Biochemist: The target is the bacterial minor curlin subunit: MGQVGTDNSARVRQEGSKLLSVISQEGGNNRAKVDQAGNYNFAYIEQTGNANDASISQSAYGNSAAIIQKGSGNKANITQYGTQKTAVVVQKQSHMAIRVTQR

The starting antibody Fv is: VH: QVQLQQSGAELARPGASVKLSCKATGYFSLFDFIQWVKQRPGQGMEWIGAIIPSFGYTRYTQKFKGKATLTADKSSSTAFMQLRSLASEDSAVYYCARQNPFGPDNSIAYWGQGTTLTVSS VL: QAVVTQESALTTSPGETVTLTCRSSTGAVTDDDDANWVQEKPDHLFTGLIGGTSNRAPGVPARFSGSLIGDKAALTITGAQTEDEAIYFCALDFNYRLVFGGGTKLTVL

Backbone model:
Amino acid sequence: MGQVGTDNSARVRQEGSKLLSVISQEGGNNRAKVDQAGNYNFAYIEQTGNANDASISQSAYGNSAAIIQKGSGNKANITQYGTQKTAVVVQKQSHMAIRVTQR
Amino acid sequence: QVQLQQSGAELARPGASVKLSCKATGYFSLFDFIQWVKQRPGQGMEWIGAIIPSFGYTRYTQKFKGKATLTADKSSSTAFMQLRSLASEDSAVYYCARQNPFGPDNSIAYWGQGTTLTVSS
Amino acid sequence: QAVVTQESALTTSPGETVTLTCRSSTGAVTDDDDANWVQEKPDHLFTGLIGGTSNRAPGVPARFSGSLIGDKAALTITGAQTEDEAIYFCALDFNYRLVFGGGTKLTVL
């Protein structure tokens, strides 16, 4: 996990066991937020560019999520309530927005 | 049927470097780990580290930091391990294995056939 | 550094039930340690049997089961067969870092 650039921010909250989060930020003013509860959840955020906003929220068991943003002003939110869910968001343009909810 | 094909036996001199490969017959799943393990005769198995090929994320045993470098090429479905500054204690059989620790099947089910490395003085 | 310990060798007979164990130097083995069991047959043929303490890998015969027994992880072979003669490794997962035991050589006679 690493940050390159200025004014990037990352927050990870984990409550449970067997949780993995990886955040990589390159550029400026990128925001990443990971909230993991439960067990066996994996979250990956990769931001390359400026002013990208990524949020992953996972609960229950066995969920995997990735947000990859390679532009500017993109917003992505993944929320996983169920078990054994997989979600991937890739935003390679600018000013894209998406919200993914899995039950 | 998922299979891992490892590169052939290597003979190297002390101080050299070697790059071992591990090719999946299909494509890596996005969240697959490729585990790397060392086995010397008469000794147990020693975990070197893991890579998630889709993201390039790596973890290493402390002993192998600086010794081993794990990489992957997604387009060829191949994971690599480079070993540097080779010494006689690096002579071993090296295995790669595929696992999704977060999946419903979190076993280390599929293993490569191993690559034998001999470091001779 | 955690040490994972297994019996060095066990002998059983066809049709018998045998249990292999896996101990951690850090304390009792729990489900959070994700015990994995791997079989090595001759010519370096490795096959994963069990993950997450008790989850049987696809295609693995039902006679293989994983559990926790006391403070240890255990692999039980119910009704051992001659082809089960192999070396069995356990691995424990300490925060996504694996530690392997020394392996148990199972002889079936």

Structural biologist: All structures and changes in binding here are predictions, not measurements.

Biochemist: Numbering sequentially along each chain, with H: and L: marking the antibody's heavy and light chains, what does H:Gly103 to Thr do?

Structural biologist: It is predicted to improve binding. In CDR-H3, glycine only grazes the target's Gln84, whereas threonine hydrogen-bonds to it, which probably explains the gain. Nearby, H:Pro104 shifts from Gln84 onto target Tyr40 and Tyr61. This mutant becomes the parent sequence.

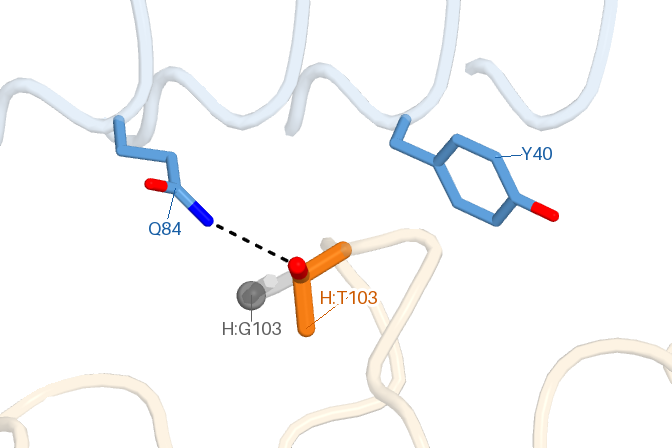
H:Gly103 to Thr, with the old residue gray, the new one orange, and target Tyr40 and Gln84 blue. In every panel, a dashed line is a polar contact in that particular model; the text goes by what most predictions agree on, which may be fewer bonds.

Biochemist: What about H:Phe31 to Thr, H:Phe102 to Gln and H:Pro104 to Phe together?

Structural biologist: They are predicted to impair binding severely. In the parent sequence, H:Phe31 lies across target Phe42, Ser64, Ala65, Ala66, Thr86 and Val88, and H:Phe102 against Leu20 and Phe42. The mutant cannot be placed reliably. Losing those nonpolar rings is a plausible cause, though the added bulk at H:104 may contribute.

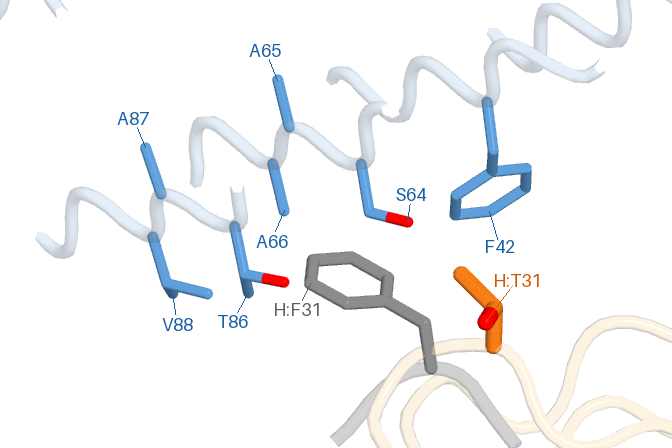
H:Phe31 to Thr, with target Phe42, Ala66, Val88 and their neighbors.

Biochemist: And H:Phe55 to Tyr?

Structural biologist: It comes out far behind in the prediction. This CDR-H2 ring keeps target Tyr44, Ala66 and Ile68 and adds Phe42, while H:Phe31 loses Val88. The hydroxyl may be costly to bury in such a nonpolar patch.

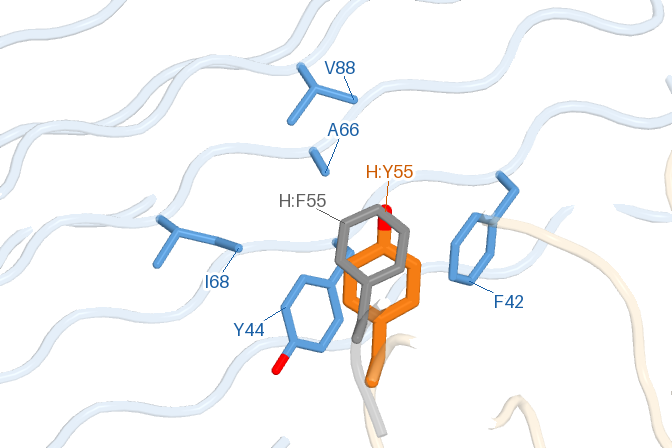
H:Phe55 to Tyr, with target Phe42, Tyr44, Ala66, Ile68 and Val88.

Biochemist: How do H:Tyr57 to Arg, L:Asp32 to Glu and L:Tyr96 to Arg fare?

Structural biologist: They are predicted to destabilize the complex greatly, leaving its geometry uncertain. Originally, H:Tyr57 rests on target Val22, L:Asp32 hydrogen-bonds to Ser17 and Lys18, and L:Tyr96 engages Leu20 and the Lys18 backbone. Arginine may suit neither the nonpolar side chains nor the positive lysine, but the effects cannot be separated.

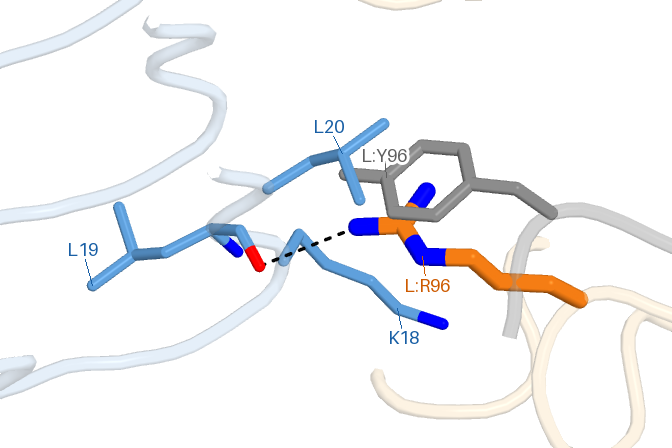
L:Tyr96 to Arg, with target Lys18, Leu19 and Leu20.

Biochemist: What happens with L:Asp34 to Tyr?

Structural biologist: It is predicted to be very harmful, and no dependable pose emerges. This CDR-L1 aspartate forms a salt bridge with target Lys18 and a hydrogen bond with Tyr40. A large neutral ring cannot supply that charge pairing and may crowd the site.

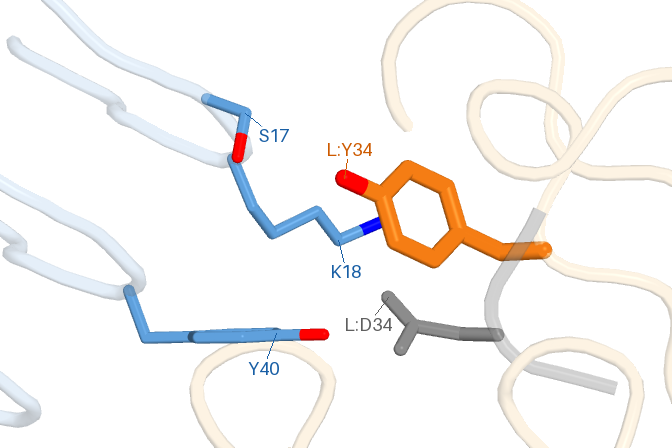
L:Asp34 to Tyr, with target Ser17, Lys18 and Tyr40.

Biochemist: And L:Tyr96 to Leu?

Structural biologist: That is predicted to impair binding. Leucine preserves this CDR-L3 position's contact with target Leu20, but has no hydroxyl for the hydrogen bond to the Lys18 backbone. L:Asp32 also loses its bond to Ser17. Nonpolar contact alone seems insufficient.

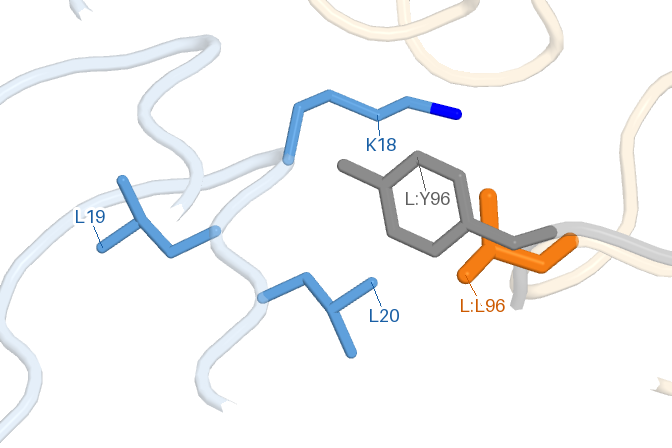
L:Tyr96 to Leu, with target Lys18, Leu19 and Leu20.

Biochemist: What of H:Pro101 to Tyr, H:Thr103 to Asp and H:Asp105 to Asn?

Structural biologist: This mutant falls far behind in the prediction. The hydrogen bond from H:103 to target Gln84 disappears, the new tyrosine only brushes Lys18 and Tyr40, and H:105 still makes no lasting contact. H:Phe31 also slips off Ala65, Ala66 and Val88, suggesting that the disturbance spreads beyond CDR-H3.

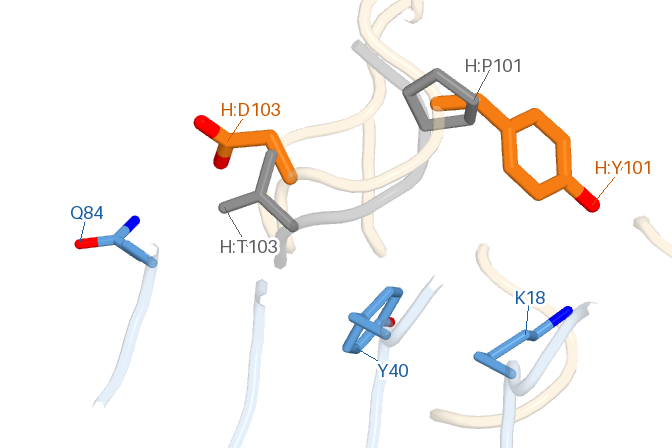
H:Thr103 to Asp and H:Pro101 to Tyr, with target Lys18, Tyr40 and Gln84.

Biochemist: How about H:Phe28 to Leu, H:Pro53 to Ile and H:Thr58 to Ser?

Structural biologist: Together they are predicted to be helpful, and they join the parent sequence. None of these CDR-H1 and CDR-H2 positions holds a contact with the target before or after, although H:Tyr57 now reaches Tyr44. The loops may settle differently, but the contacts give no clear explanation.

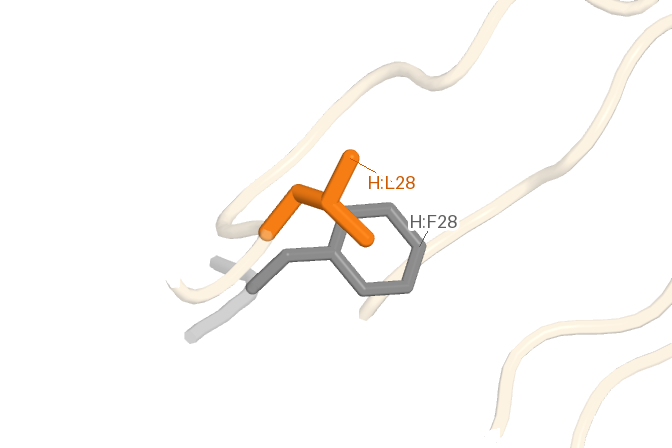
H:Phe28 to Leu, with no target residue near enough to draw.

Biochemist: And H:Pro101 to Ala with H:Pro104 to Arg?

Structural biologist: The pair is predicted to stabilize the complex and is carried forward. H:Arg104 keeps proline's contact with target Tyr40, lies against Tyr61 and makes a backbone hydrogen bond to it. H:Thr103 also bonds to Tyr61, while H:101 still only skims Tyr40. Arginine's long side chain suits aromatic faces, and removing the prolines may let the loop adjust, so either substitution could be responsible.

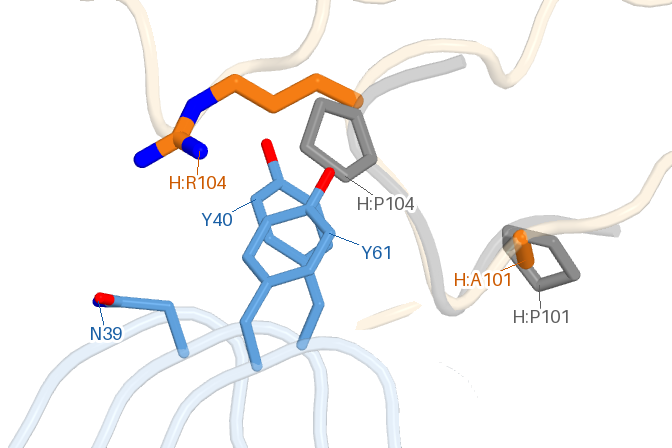
H:Pro104 to Arg and H:Pro101 to Ala, with target Asn39, Tyr40 and Tyr61.

Biochemist: What does H:Arg59 to Ser do?

Structural biologist: It is predicted to be harmless, with no real gain, so the parent sequence keeps arginine. Only a glancing contact with target Leu20 is lost, and it apparently contributes little.

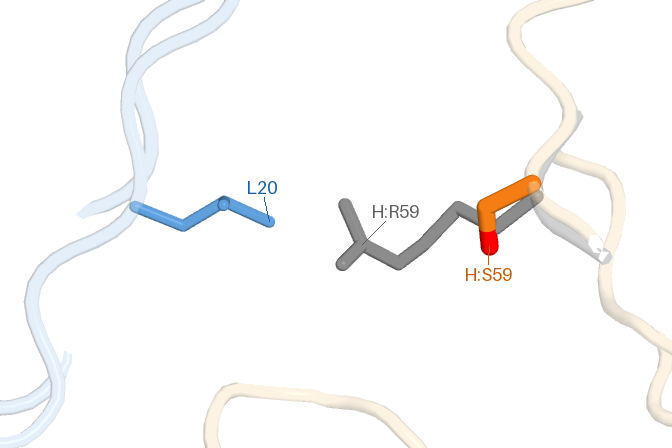
H:Arg59 to Ser, with target Leu20.

Biochemist: What about H:Ile52 to Thr with L:Asp31 to Glu?

Structural biologist: They are predicted to impair binding sharply. Isoleucine sits against target Phe42, which the smaller, more polar threonine hardly reaches, while L:31 stays at the fringe of Tyr40. Despite new contacts elsewhere, H:Thr103 loses its bonds to Tyr61 and Gln84. Poorer packing at H:52 is a likely factor, though it is not isolated here.

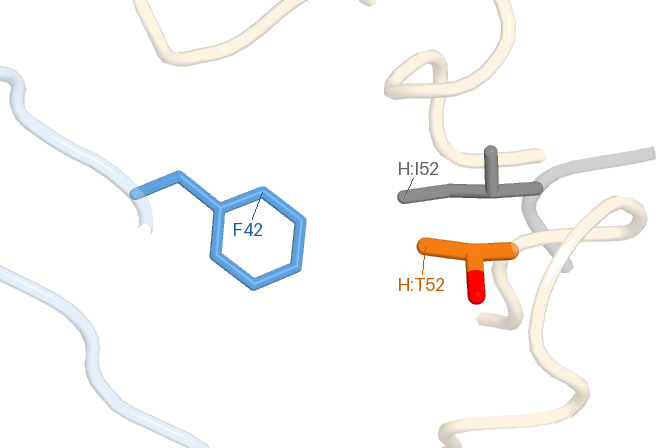
H:Ile52 to Thr, with target Phe42.

Biochemist: And L:Tyr96 to Ile?

Structural biologist: It is predicted to be strongly harmful. Isoleucine still touches target Lys18 but loses both the bond to its backbone and the contact with Leu20. As with leucine, an aliphatic side chain seems unable to replace tyrosine's reach and hydroxyl.

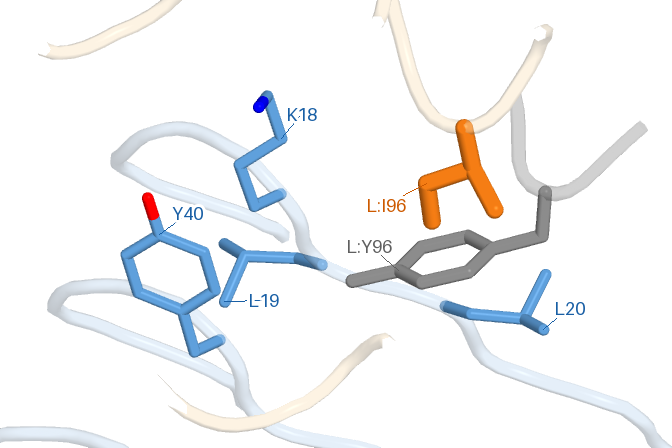
L:Tyr96 to Ile, with target Lys18, Leu19, Leu20 and Tyr40.

Biochemist: How does H:Ala101 to Tyr fare?

Structural biologist: The prediction puts it far behind. Tyrosine gets no more grip on target Tyr40 than alanine does, while H:Phe55 loses Ile68, H:Tyr57 loses Tyr44 and H:Phe102 loses Leu20. Its bulk may displace the surrounding loops, which would also fit the earlier mutant with tyrosine here.

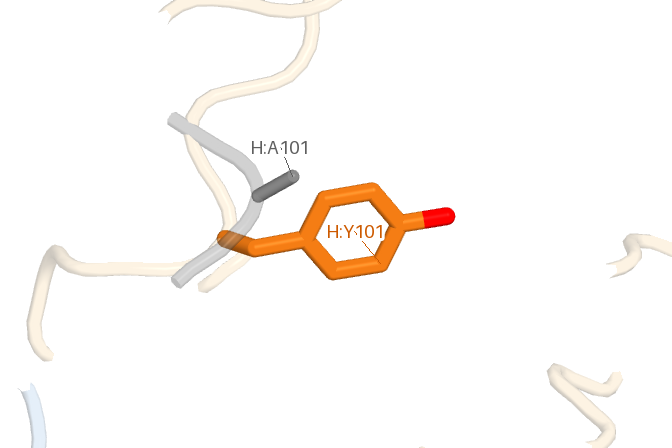
H:Ala101 to Tyr, with no target residue within drawing range.

Biochemist: What comes of H:Phe55 to Met, H:Arg104 to Lys and L:Asp34 to Gly?

Structural biologist: They are predicted to destabilize the complex severely. Methionine touches target Phe42 and Tyr44 but gives up Ala66 and Ile68. Lysine keeps Tyr40 but loses Tyr61, and glycine forfeits the salt bridge to Lys18 and the hydrogen bond to Tyr40. Any of these losses could matter.

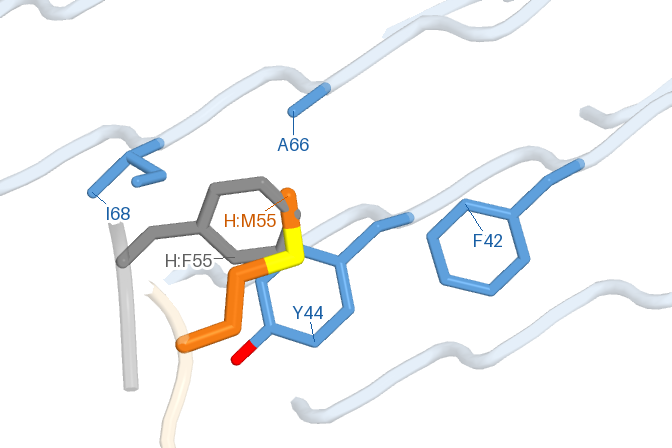
H:Phe55 to Met, with target Phe42, Tyr44, Ala66 and Ile68.

Biochemist: And H:Phe31 to Tyr with H:Phe102 to Trp?

Structural biologist: This mutant comes out behind in the prediction. Both rings keep their packing partners, tyrosine adds hydrogen bonds to the backbone of target Ala66 and Ala87, and tryptophan adds a backbone bond to Gln84. However, H:Thr103 loses its own bond to Gln84. The new bonds may not repay that loss and the cost of burying polar groups.

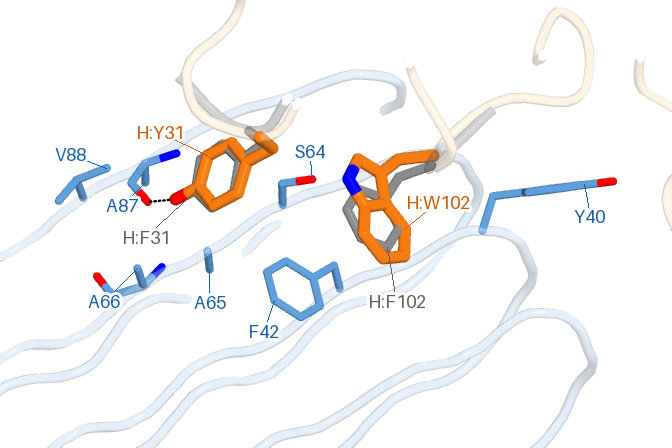
H:Phe31 to Tyr and H:Phe102 to Trp, with target residues including Phe42, Ala66 and Ala87.

Biochemist: What about H:Ile52 to Phe, H:Phe55 to Trp and H:Asn106 to Ala?

Structural biologist: They are predicted to be very harmful, with no trustworthy placement of the antibody. Larger rings may overcrowd the places where H:Ile52 meets target Phe42 and H:Phe55 meets Tyr44, Ala66 and Ile68. H:Asn106 only grazes Tyr40, but its replacement could also play a part.

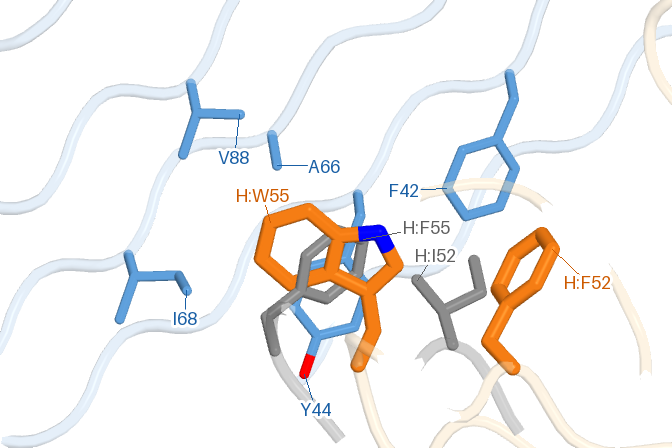
H:Phe55 to Trp and H:Ile52 to Phe, with target Phe42, Tyr44, Ala66, Ile68 and Val88.

Biochemist: And H:Ile52 to Tyr?

Structural biologist: It is predicted to impair binding greatly, and the pose is again unresolved. The space against target Phe42 probably suits a compact, branched side chain better than a long ring with a polar tip.

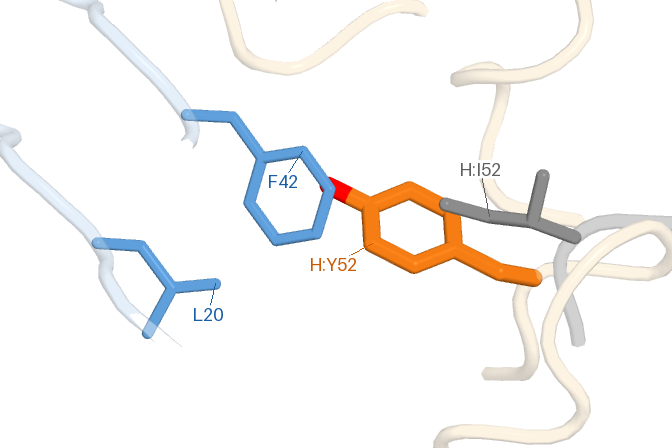
H:Ile52 to Tyr, with target Leu20 and Phe42.

Biochemist: Which design is best overall?

Structural biologist: The one carrying H:Phe28 to Leu, H:Pro53 to Ile, H:Thr58 to Ser, H:Pro101 to Ala, H:Gly103 to Thr and H:Pro104 to Arg. It comes out far ahead of the start in the prediction, with a confidently modelled interface: VH: QVQLQQSGAELARPGASVKLSCKATGYLSLFDFIQWVKQRPGQGMEWIGAIIISFGYSRYTQKFKGKATLTADKSSSTAFMQLRSLASEDSAVYYCARQNAFTRDNSIAYWGQGTTLTVSS VL: QAVVTQESALTTSPGETVTLTCRSSTGAVTDDDDANWVQEKPDHLFTGLIGGTSNRAPGVPARFSGSLIGDKAALTITGAQTEDEAIYFCALDFNYRLVFGGGTKLTVL

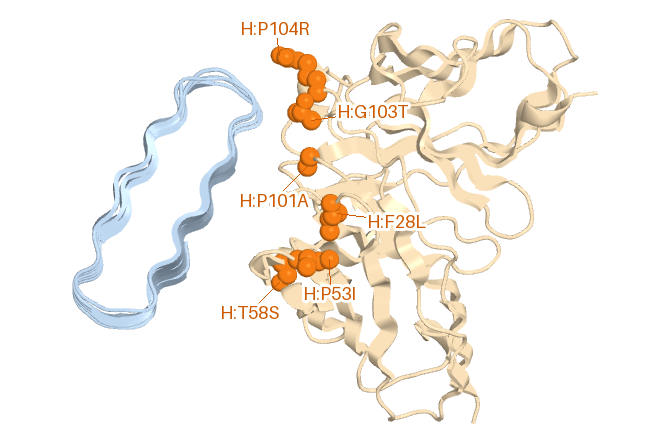
The final complex, with the target pale blue, the antibody pale orange and the substituted side chains as orange spheres.

Biochemist: So what does this target want from a binder?

Structural biologist: The predictions favor closely fitted, largely nonpolar side chains over the target's strands: H:Phe31, H:Ile52 and H:Phe102 around Phe42, with H:Phe55 and H:Tyr57 around Tyr44. At the target's loops they favor polar partners. L:Asp34 and L:Asp93 form salt bridges with Lys18, L:Tyr96 bonds to its backbone, and L:Asp32 bonds to Ser17. H:Thr103 bonds to Tyr61 and Gln84, while H:Arg104 lies against Tyr40 and Tyr61.

They disfavor a hydroxyl on the H:55 ring, tyrosine's bulk at H:52 or H:101, loss of the acid at L:34, and aliphatic replacements for L:Tyr96.